# Side-chain replacements in a minibinder against an RNA 2',3'-cyclic phosphodiesterase

The target was the RNA 2',3'-cyclic phosphodiesterase from Candidatus Thermoplasmatota.

Target sequence: MVRLFFALECPGLETEGLPRTYISEKARNYHVTIAFLGERPNSEFEVQRVADVCIGRLPLELEYQKLGAFQKPSNARVLWMGVKSSGIQDLASRVRLVSKSEDRPFLAHVTIARFRKQTNLEDLISKHVDTQFGKGSVSNLILFKSELMRLGAIHTPLYSVDGKGKVEHLI

Starting binder: MDLSGFTKIEKEIFLKALSKLSDKDKKELEELFEDEEFKKNFRYVFLAYFDNGPVYFTKKEQRFIDKLMNGRDKALDEEDQ

Predicted starting complex, target first:
């Protein structure tokens, strides 16, 4: 059993204009989670069954704009950026349907920071209601393995799928 | 508590985080784990470190999640030092 999720990488994401205290000192691959699969017995099966969904749905243009927080701005443990893309909802809906992933509503976002203590982010979020944090084109859907290791959460890219439905094994 | 699907290391981290709770809190947490929605949402937050949208907890549940995540982070920091 392997814990899996599909995600997009975040090309062109900019963190300039955010306080450096909110930028993780540990290197993190910023990503937009498309579908969380949970524990699955066969990662190759999971990527192969979604490959055709990607045909004509990649590349996507992503715009990173606005800030948000979970659970709420006044008492947050997660700072996130919103993601605007005309095709991302359709990609996510199709990948989730085919992979039989979780049925929670899809909110396109990228996690920027997690906090040990609940933090008031109201002022930061209000300053950035119209801020754009970059933009870019993403060409691949990535299947990640997720593990909690002694060094923290580790996400390992296993496979990629492009806009032609081509699957590539990355490990 | 049902730790199905946890790796050996994930179990160690969870048990260390759990050990920082009082016996009363451990007993209450075991009762919360009987709720399938709480158990699923806990696993999503604790193991995957993902948030594909808001994960809703009651105020009581959120207090336990906060304690467990603080314990998880402390356990990871201790290994990093």
């Amino acid at each position: 059993m392997v814990r899996l999720f599909f995600a997009l990488e975040c090309p062109g994401l900019e963190t300039e204009g955010l306080p450096r205290t909110y930028i993780s000192e540990k290197a993190r691959n910023y990503h937009v989670t498309i579908a969380f699969l949970g524990e699955r017995p066969n990662s190759e099966f999971e990527v192969q069954r979604v490959a055709d969904v990607c045909i004509g749905r990649l590349p996507l243009e992503l715009e990173y704009q606005k800030l948000g927080a979970f659970q709420k701005p006044s008492n947050a443990r997660v700072l996130w950026m919103g993601v605007k893309s005309s095709g991302i909802q359709d990609l996510a809906s199709r990948v989730r349907l085919v992979s039989k992933s979780e049925d929670r509503p899809f909110l396109a976002h990228v996690t920027i920071a997690r906090f040990r203590k609940q933090t008031n982010l109201e002022d930061l979020i209000s300053k950035h209601v119209d801020t754009q944090f970059g933009k870019g084109s993403v060409s691949n859907l990535i299947l990640f393995k997720s593990e909690l290791m002694r060094l923290g959460a580790i996400h390992t890219p296993l496979y990629s799928v492009d806009g032609k439905g081509k699957v590539e094994h990355l490990i | 508590m049902d730790l199905s699907g946890f790796t050996k290391i994930e179990k160690e981290i969870f048990l260390k985080a759990l050990s920082k709770l009082s016996d009363k809190d451990k007993k209450e947490l075991e009762e919360l784990f009987e709720d399938e929605e709480f158990k699923k949402n806990f696993r999503y937050v604790f193991l995957a470190y993902f948030d594909n949208g808001p994960v809703y907890f009651t105020k009581k549940e959120q207090r336990f999640i906060d304690k467990l995540m603080n314990g998880r982070d402390k356990a990871l920091d201790e290994e990093d030092q």

All structures and binding effects described here were computed, and none was measured.

1. The mutant E10→K/Y44→S/L76→A was predicted to bind worse than the starting design. Binder E10 had formed a salt bridge with target R3, Y44 had rested on target F36 and R104, and L76 on target R150. The mutant could not be placed reliably, but a lysine facing arginine and the shortening of two packing side chains were plausible costs.

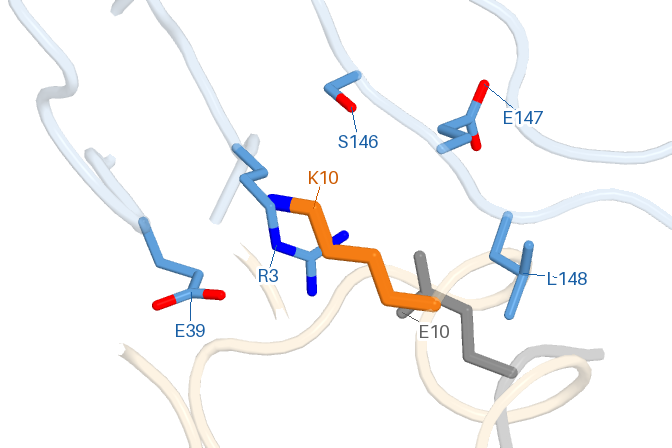
E10→K laid onto the earlier pose near target R3 and L148, with the old side chain gray, the new one orange and target residues blue. These views use one predicted model apiece and draw its polar contacts as dashes; the text follows the consensus of the predictions, so the two can differ.

2. Worse binding was also predicted for F50→H/D51→F/R72→Y/L76→G. Binder F50 had only grazed target R114, the backbone of D51 had hydrogen-bonded to target H109, and R72 and L76 had lain against target L148 and R150, respectively. No dependable pose emerged. Glycine may have both removed packing and loosened the binder's fourth helix.

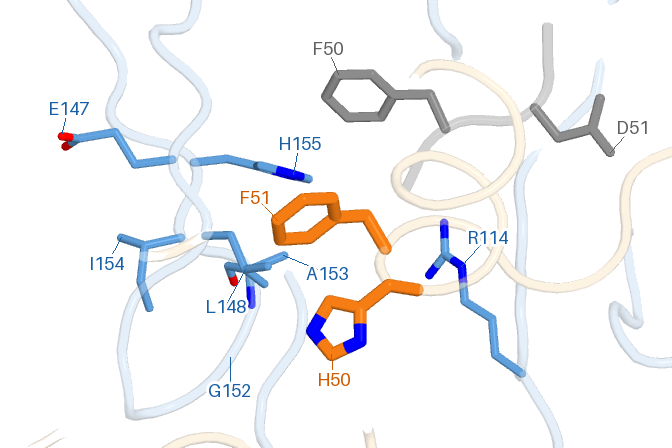
D51→F and F50→H laid onto the earlier pose near target R114, L148 and H155.

3. F50→K/P54→L/D77→L was predicted to bind worse than the starting design, which remained the running best. Binder loop residue P54 had contacted target F70, and D77 had paired with target R116. The new arrangement was uncertain, although trading an acid for leucine and adding a lysine probably suited this arginine-rich surface poorly.

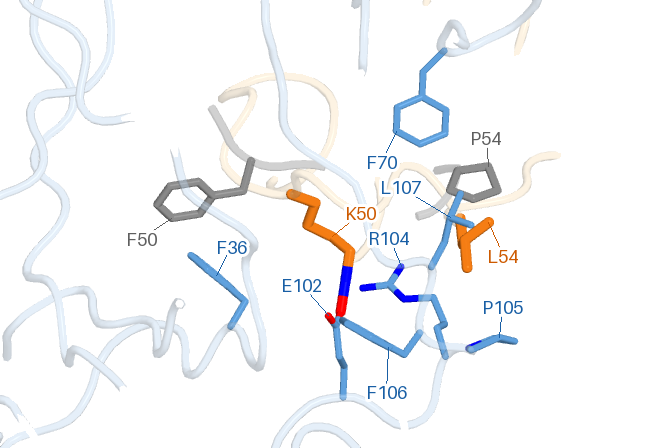
F50→K and P54→L, shown with target F36, F70 and R104.

4. R43→A/Y44→F/D51→M was predicted to bind far better and became the running best. All three replacements lay in the binder's third helix. R43 had paired with target E39 but sat near the like charge of target R3, whereas alanine made no lasting contact. F44 kept target F36 and R104 and added E102. M51 exchanged a backbone hydrogen bond to target H109 for packing against target R3, F36, S146 and L148. The pose shifted, bringing binder L47 onto target F36 and Y49 onto target F70, while binder L76 and E79 lost contacts with target R150. Reduced repulsion and fuller nonpolar packing may both have contributed.

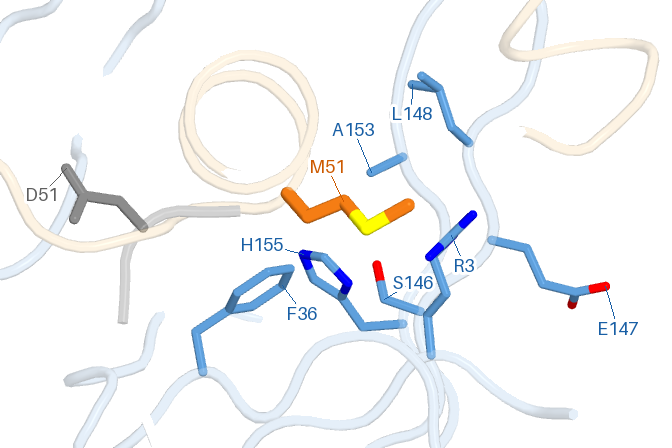
D51→M among target R3, F36, S146 and L148, with the old binder laid onto the new pose.

5. For A48→V/V55→L/I65→N/D73→G, the prediction was much worse binding than the running best. Binder A48 had met target F36, V55 had met target W80 and L107, I65 had covered target F70, and D73 had paired with target R77. With no trustworthy pose, the cause stayed open. Candidates included the polar asparagine beside an aromatic ring and the lost salt bridge.

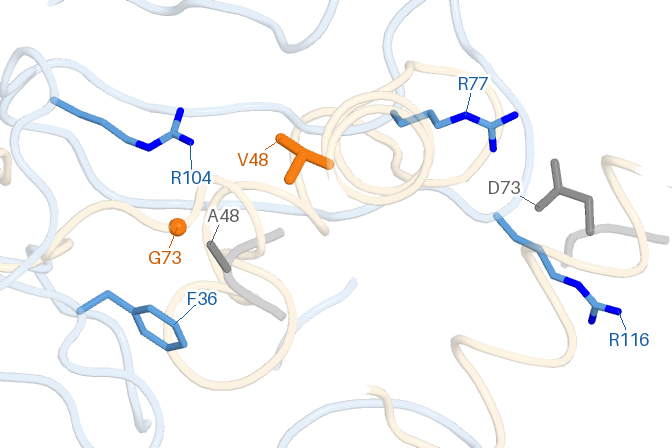
A48→V and D73→G laid onto the earlier pose near target F36 and R77.

6. The mutant Y56→M/E61→Y/D73→H was predicted to bind far worse. Binder Y56 had leaned on target P105, while E61 and D73, both in the fourth helix, had formed salt bridges with target R104 and R77, respectively. Its position on the target was unresolved, but neither tyrosine nor histidine could supply the negative charge that those arginines had received.

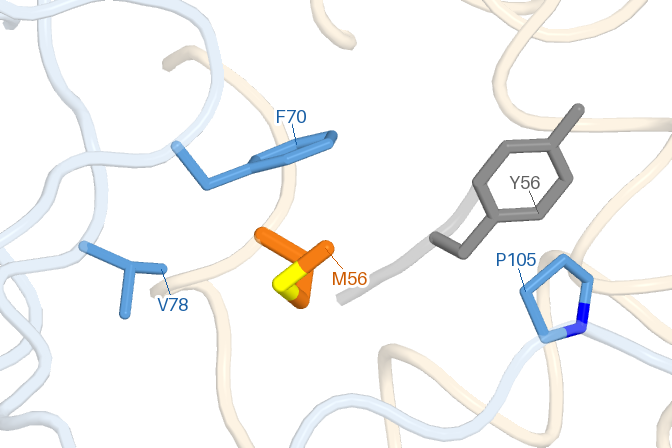
Y56→M laid onto the earlier pose near target F70, V78 and P105.

7. E10→R/Y49→W/D73→Y was predicted to bind much worse, and the running best stood. Binder E10 and D73 had paired with target R3 and R77, and Y49 had packed against target F70 and V78. No convincing complex was obtained. As with the earlier lysine, a positive charge at binder position 10 would be expected to repel target R3.

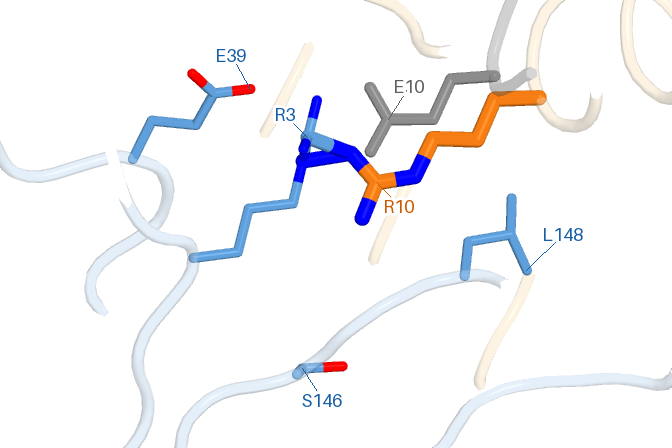
E10→R, shown with target R3, E39, S146 and L148.

8. Far worse binding was predicted for N52→I/D73→E. Binder N52 had only brushed target H31, T33, T111 and R114, and D73 had paired with target R77. The mutant had no reliable pose. Since glutamate preserved the charge and the asparagine had made little contact, the old interactions did not explain the loss.

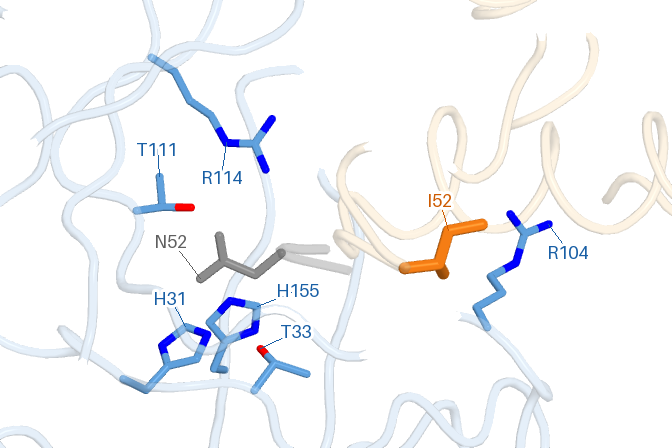
N52→I laid onto the earlier pose near target H31, T33 and R114.

9. A48→S/V55→I was predicted to bind far worse than the running best. Binder position 48 went from packing on target F36 to hydrogen-bonding with target S146, and position 55 left target W80 and L107 for F36 and R104. The pose moved, and binder F44 lost target E102 and R104. This rearrangement may have cost more than the new hydrogen bonds returned.

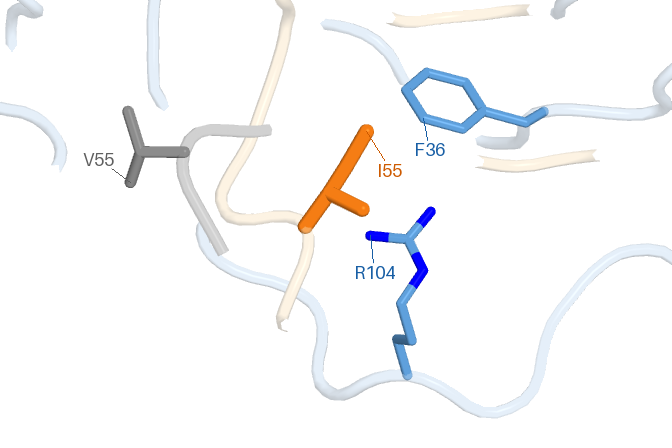
V55→I beside target F36 and R104, with the old binder laid onto the new pose.

10. The loop mutant P54→Y/V55→I was likewise predicted to bind much worse. Binder P54 had made only glancing contact with target H109, while V55 had sat against target W80 and L107. No firm pose was found. Replacing a rigid proline with a large ring may have reshaped the loop.

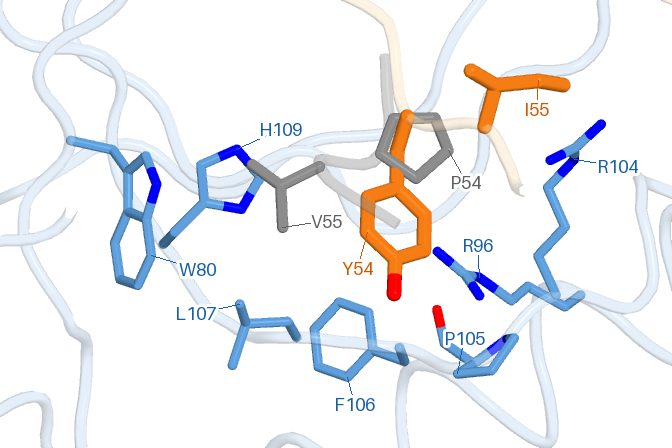
P54→Y and V55→I laid onto the earlier pose near target W80, L107 and H109.

11. A48→S/F50→M/V55→I/Y56→P was predicted to bind better and was carried forward as the running best. Binder S48 stayed on target F36, and M50 on target L148. I55 moved from target W80 and L107 to R104, while P56 kept target P105 and added L107. Elsewhere, binder M51 reached target A153 and D66 paired with target R77. Because A48→S/V55→I had fared badly alone, the difference lay in adding F50→M/Y56→P. A flexible methionine, a stiffer loop or both may have accommodated the other replacements.

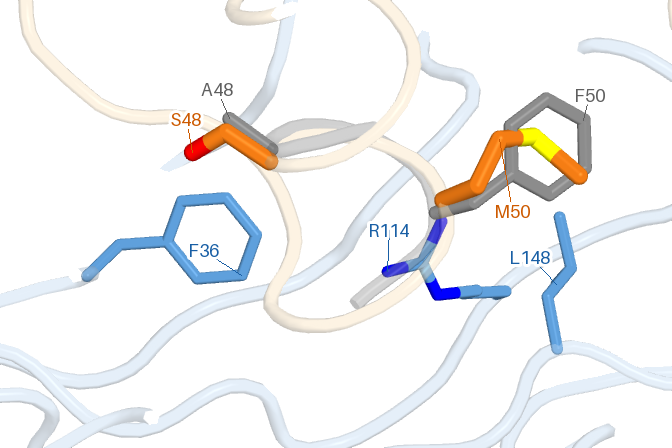
F50→M and A48→S, shown with target F36, R114 and L148.

12. The prediction for M51→K/N52→G was far worse binding. Binder M51 had nestled among target R3, F36, S146, L148 and A153, and N52 had by now packed on target F5 and T33, with hydrogen bonds to H31 and T33. The mutant's placement was uncertain. Lysine would bring a charge into a largely nonpolar site beside an arginine, and glycine would remove the neighbouring side chain altogether.

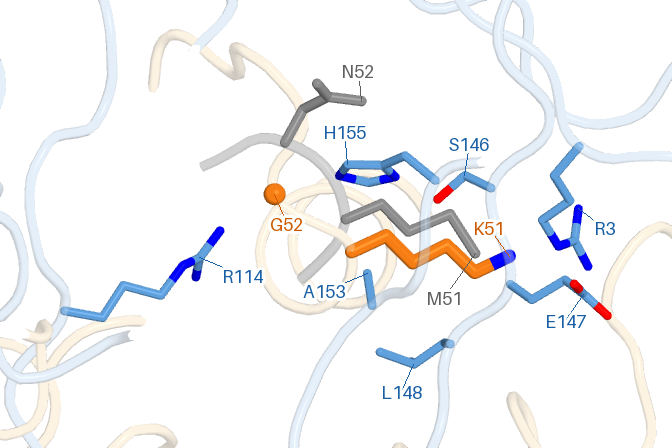
M51→K and N52→G laid onto the earlier pose near target R3, L148 and H155.

13. L47→R/G53→N was predicted to bind much worse than the running best. Binder L47 had packed against target R3 and F36, and G53 had lain just within reach of target T111 and R114. Although no pose could be trusted, arginine probably brought like charges together at target R3, and asparagine may have lacked room where glycine had fitted.

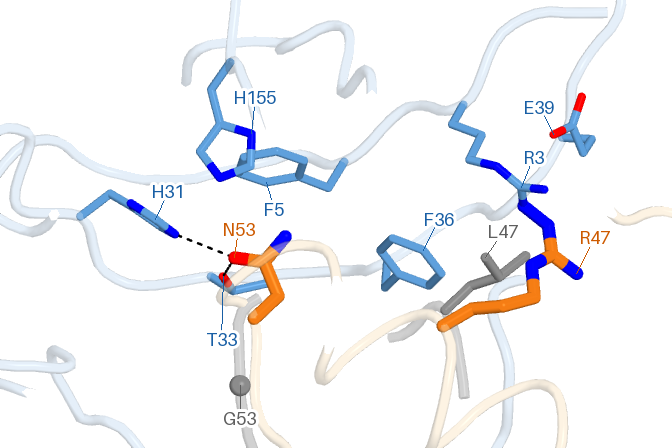
G53→N and L47→R, shown with target R3, T33 and F36.

14. Y49→W/Q62→H/M69→E was predicted to bind worse. In a shifted pose, binder position 49 left target F70 and V78 for R114, L148, G152 and A153. H62 touched target Q71 but lacked the glutamine's hydrogen bond to it and its contact with target F70. E69 replaced packing on target R77 with salt bridges to R77 and R114. These charge pairs apparently did not offset the packing lost around target F70.

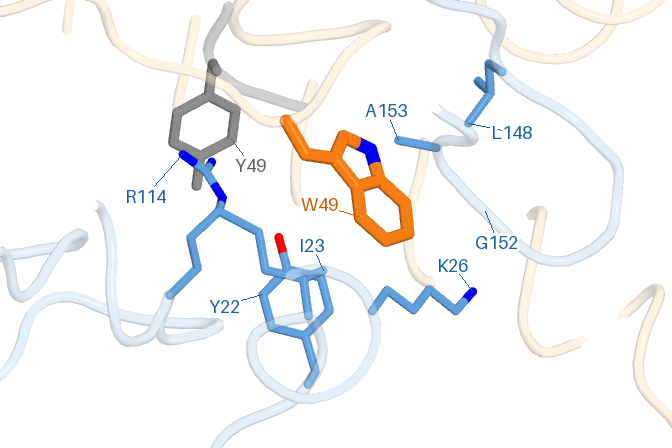
Y49→W near target R114, L148 and A153, with the old binder laid onto the new pose.

15. N52→I/D73→E, introduced this time into the design from mutant 11, was predicted to bind better and became the running best. Binder I52 gave up the hydrogen bonds to target H31 and T33 but packed on target F5, T33 and F36. The longer E73 kept the salt bridge to target R77, added one to K117 and lay against R116. Binder D66 traded target R77 for Q118. The contrast with mutant 8 suggested that this pair depended on the intervening replacements, which had drawn position 52 into closer contact.

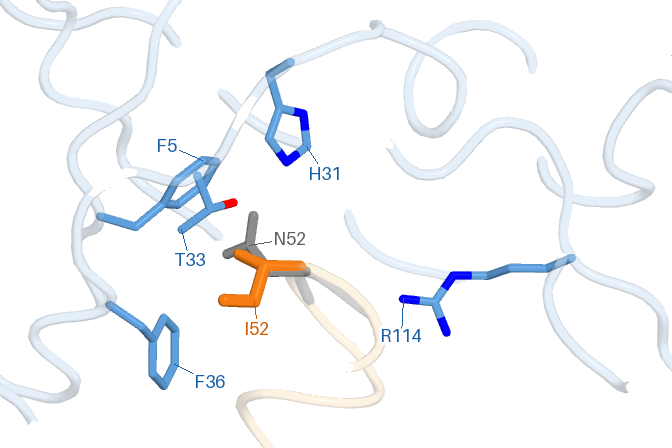
N52→I among target F5, H31, T33 and F36.

16. Much worse binding was predicted for F6→W/E61→R/L76→Q. Binder F6 had scarcely met target R3, E61 had paired with target R104, and L76 had rested on target R116. The complex could not be modelled with confidence. Charge reversal opposite target R104 was a likely liability, consistent with mutant 6, which also lacked this acid.

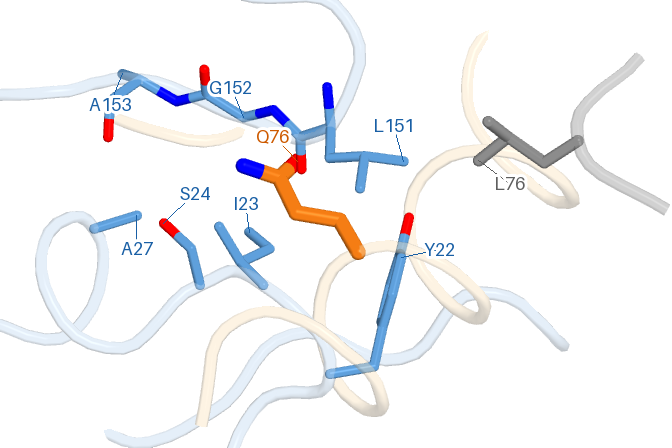
L76→Q laid onto the earlier pose near target Y22, I23 and L151.

17. F44→N/M51→I/P54→V/E73→I was predicted to bind far worse. Binder F44 and M51 had both packed on target F36, P54 now lay against target F70 and V78, and E73 had paired with target R77 and K117. No credible pose resulted, and with aromatic packing, methionine's reach, loop rigidity and a charge all altered, no single cause could be assigned.

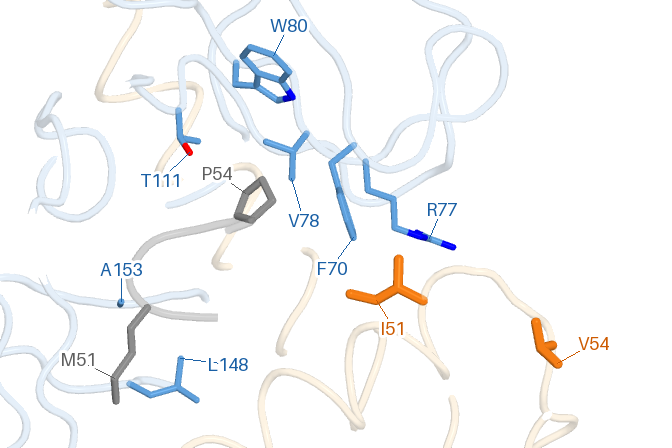
M51→I and P54→V laid onto the earlier pose near target F70, V78 and L148.

18. I52→Y/F57→H/E73→L/D77→E was predicted to bind far worse than the running best. Binder Y52 kept target F5, T33 and F36 and gained a backbone hydrogen bond with target T111, and H57 stayed on target F70. However, L73 lay against target R116 and K117 without any salt bridge, and E77 lost the aspartate's pairing with both. Binder F44, F46 and L47 also lost packing. The broken charge pairs were a plausible cause, though the tyrosine's bulk may have contributed.

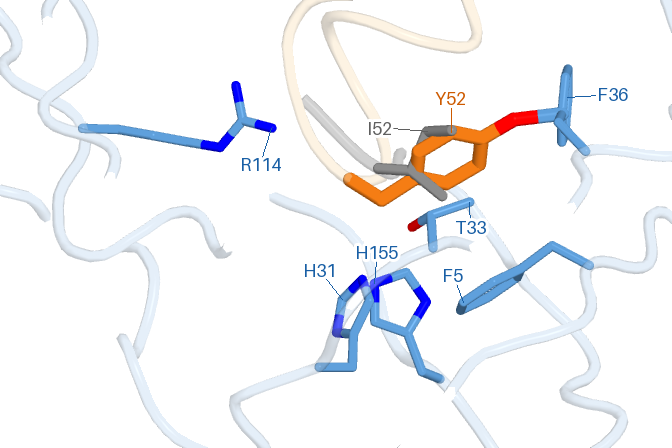
I52→Y among target F5, T33, F36 and R114.

The best design overall was mutant 15, which was predicted to bind far better than the starting design, with a confidently modelled interface. It carried R43→A/Y44→F/A48→S/F50→M/D51→M/N52→I/V55→I/Y56→P/D73→E.

Final binder: MDLSGFTKIEKEIFLKALSKLSDKDKKELEELFEDEEFKKNFAFVFLSYMMIGPIPFTKKEQRFIDKLMNGREKALDEEDQ

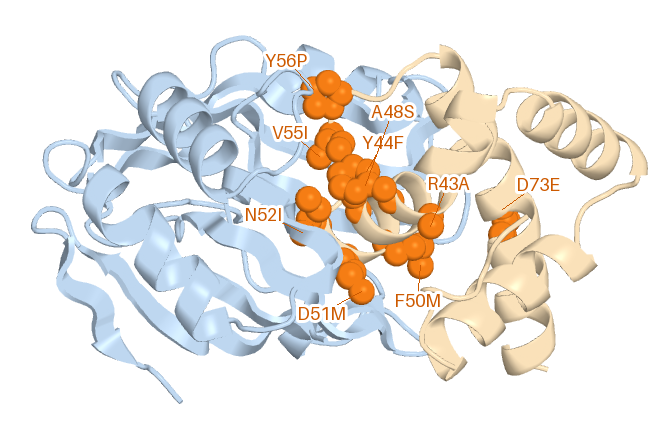
The whole final complex, with the target pale blue, the binder pale orange and side chains that differ from the start as orange spheres.

The predictions favored a largely nonpolar third helix against the target's strands. Binder F44, L47, M51 and I52 surrounded target F36, with the small S48 alongside, while I13, F46, M50 and the long, unbranched M51 covered target L148. Target F70 was met by binder Y49, P54, F57, Q62 and I65, and the binder's I55 and P56 placed compact nonpolar side chains against the target loop at R104 and P105.

Around this core, the predictions favored acids facing the target's basic residues: binder E10 opposite R3, E61 opposite R104, E73 opposite R77 and K117, and D77 opposite R116 and K117. They disfavored mutants with positive charges at binder positions 10, 47, 51 or 61, without an acid at 73, with tryptophan at 49, or without proline at 54. Every replacement was tested alongside others, so these preferences were inferences from combinations, and the same replacements could be favored in one design and disfavored in another.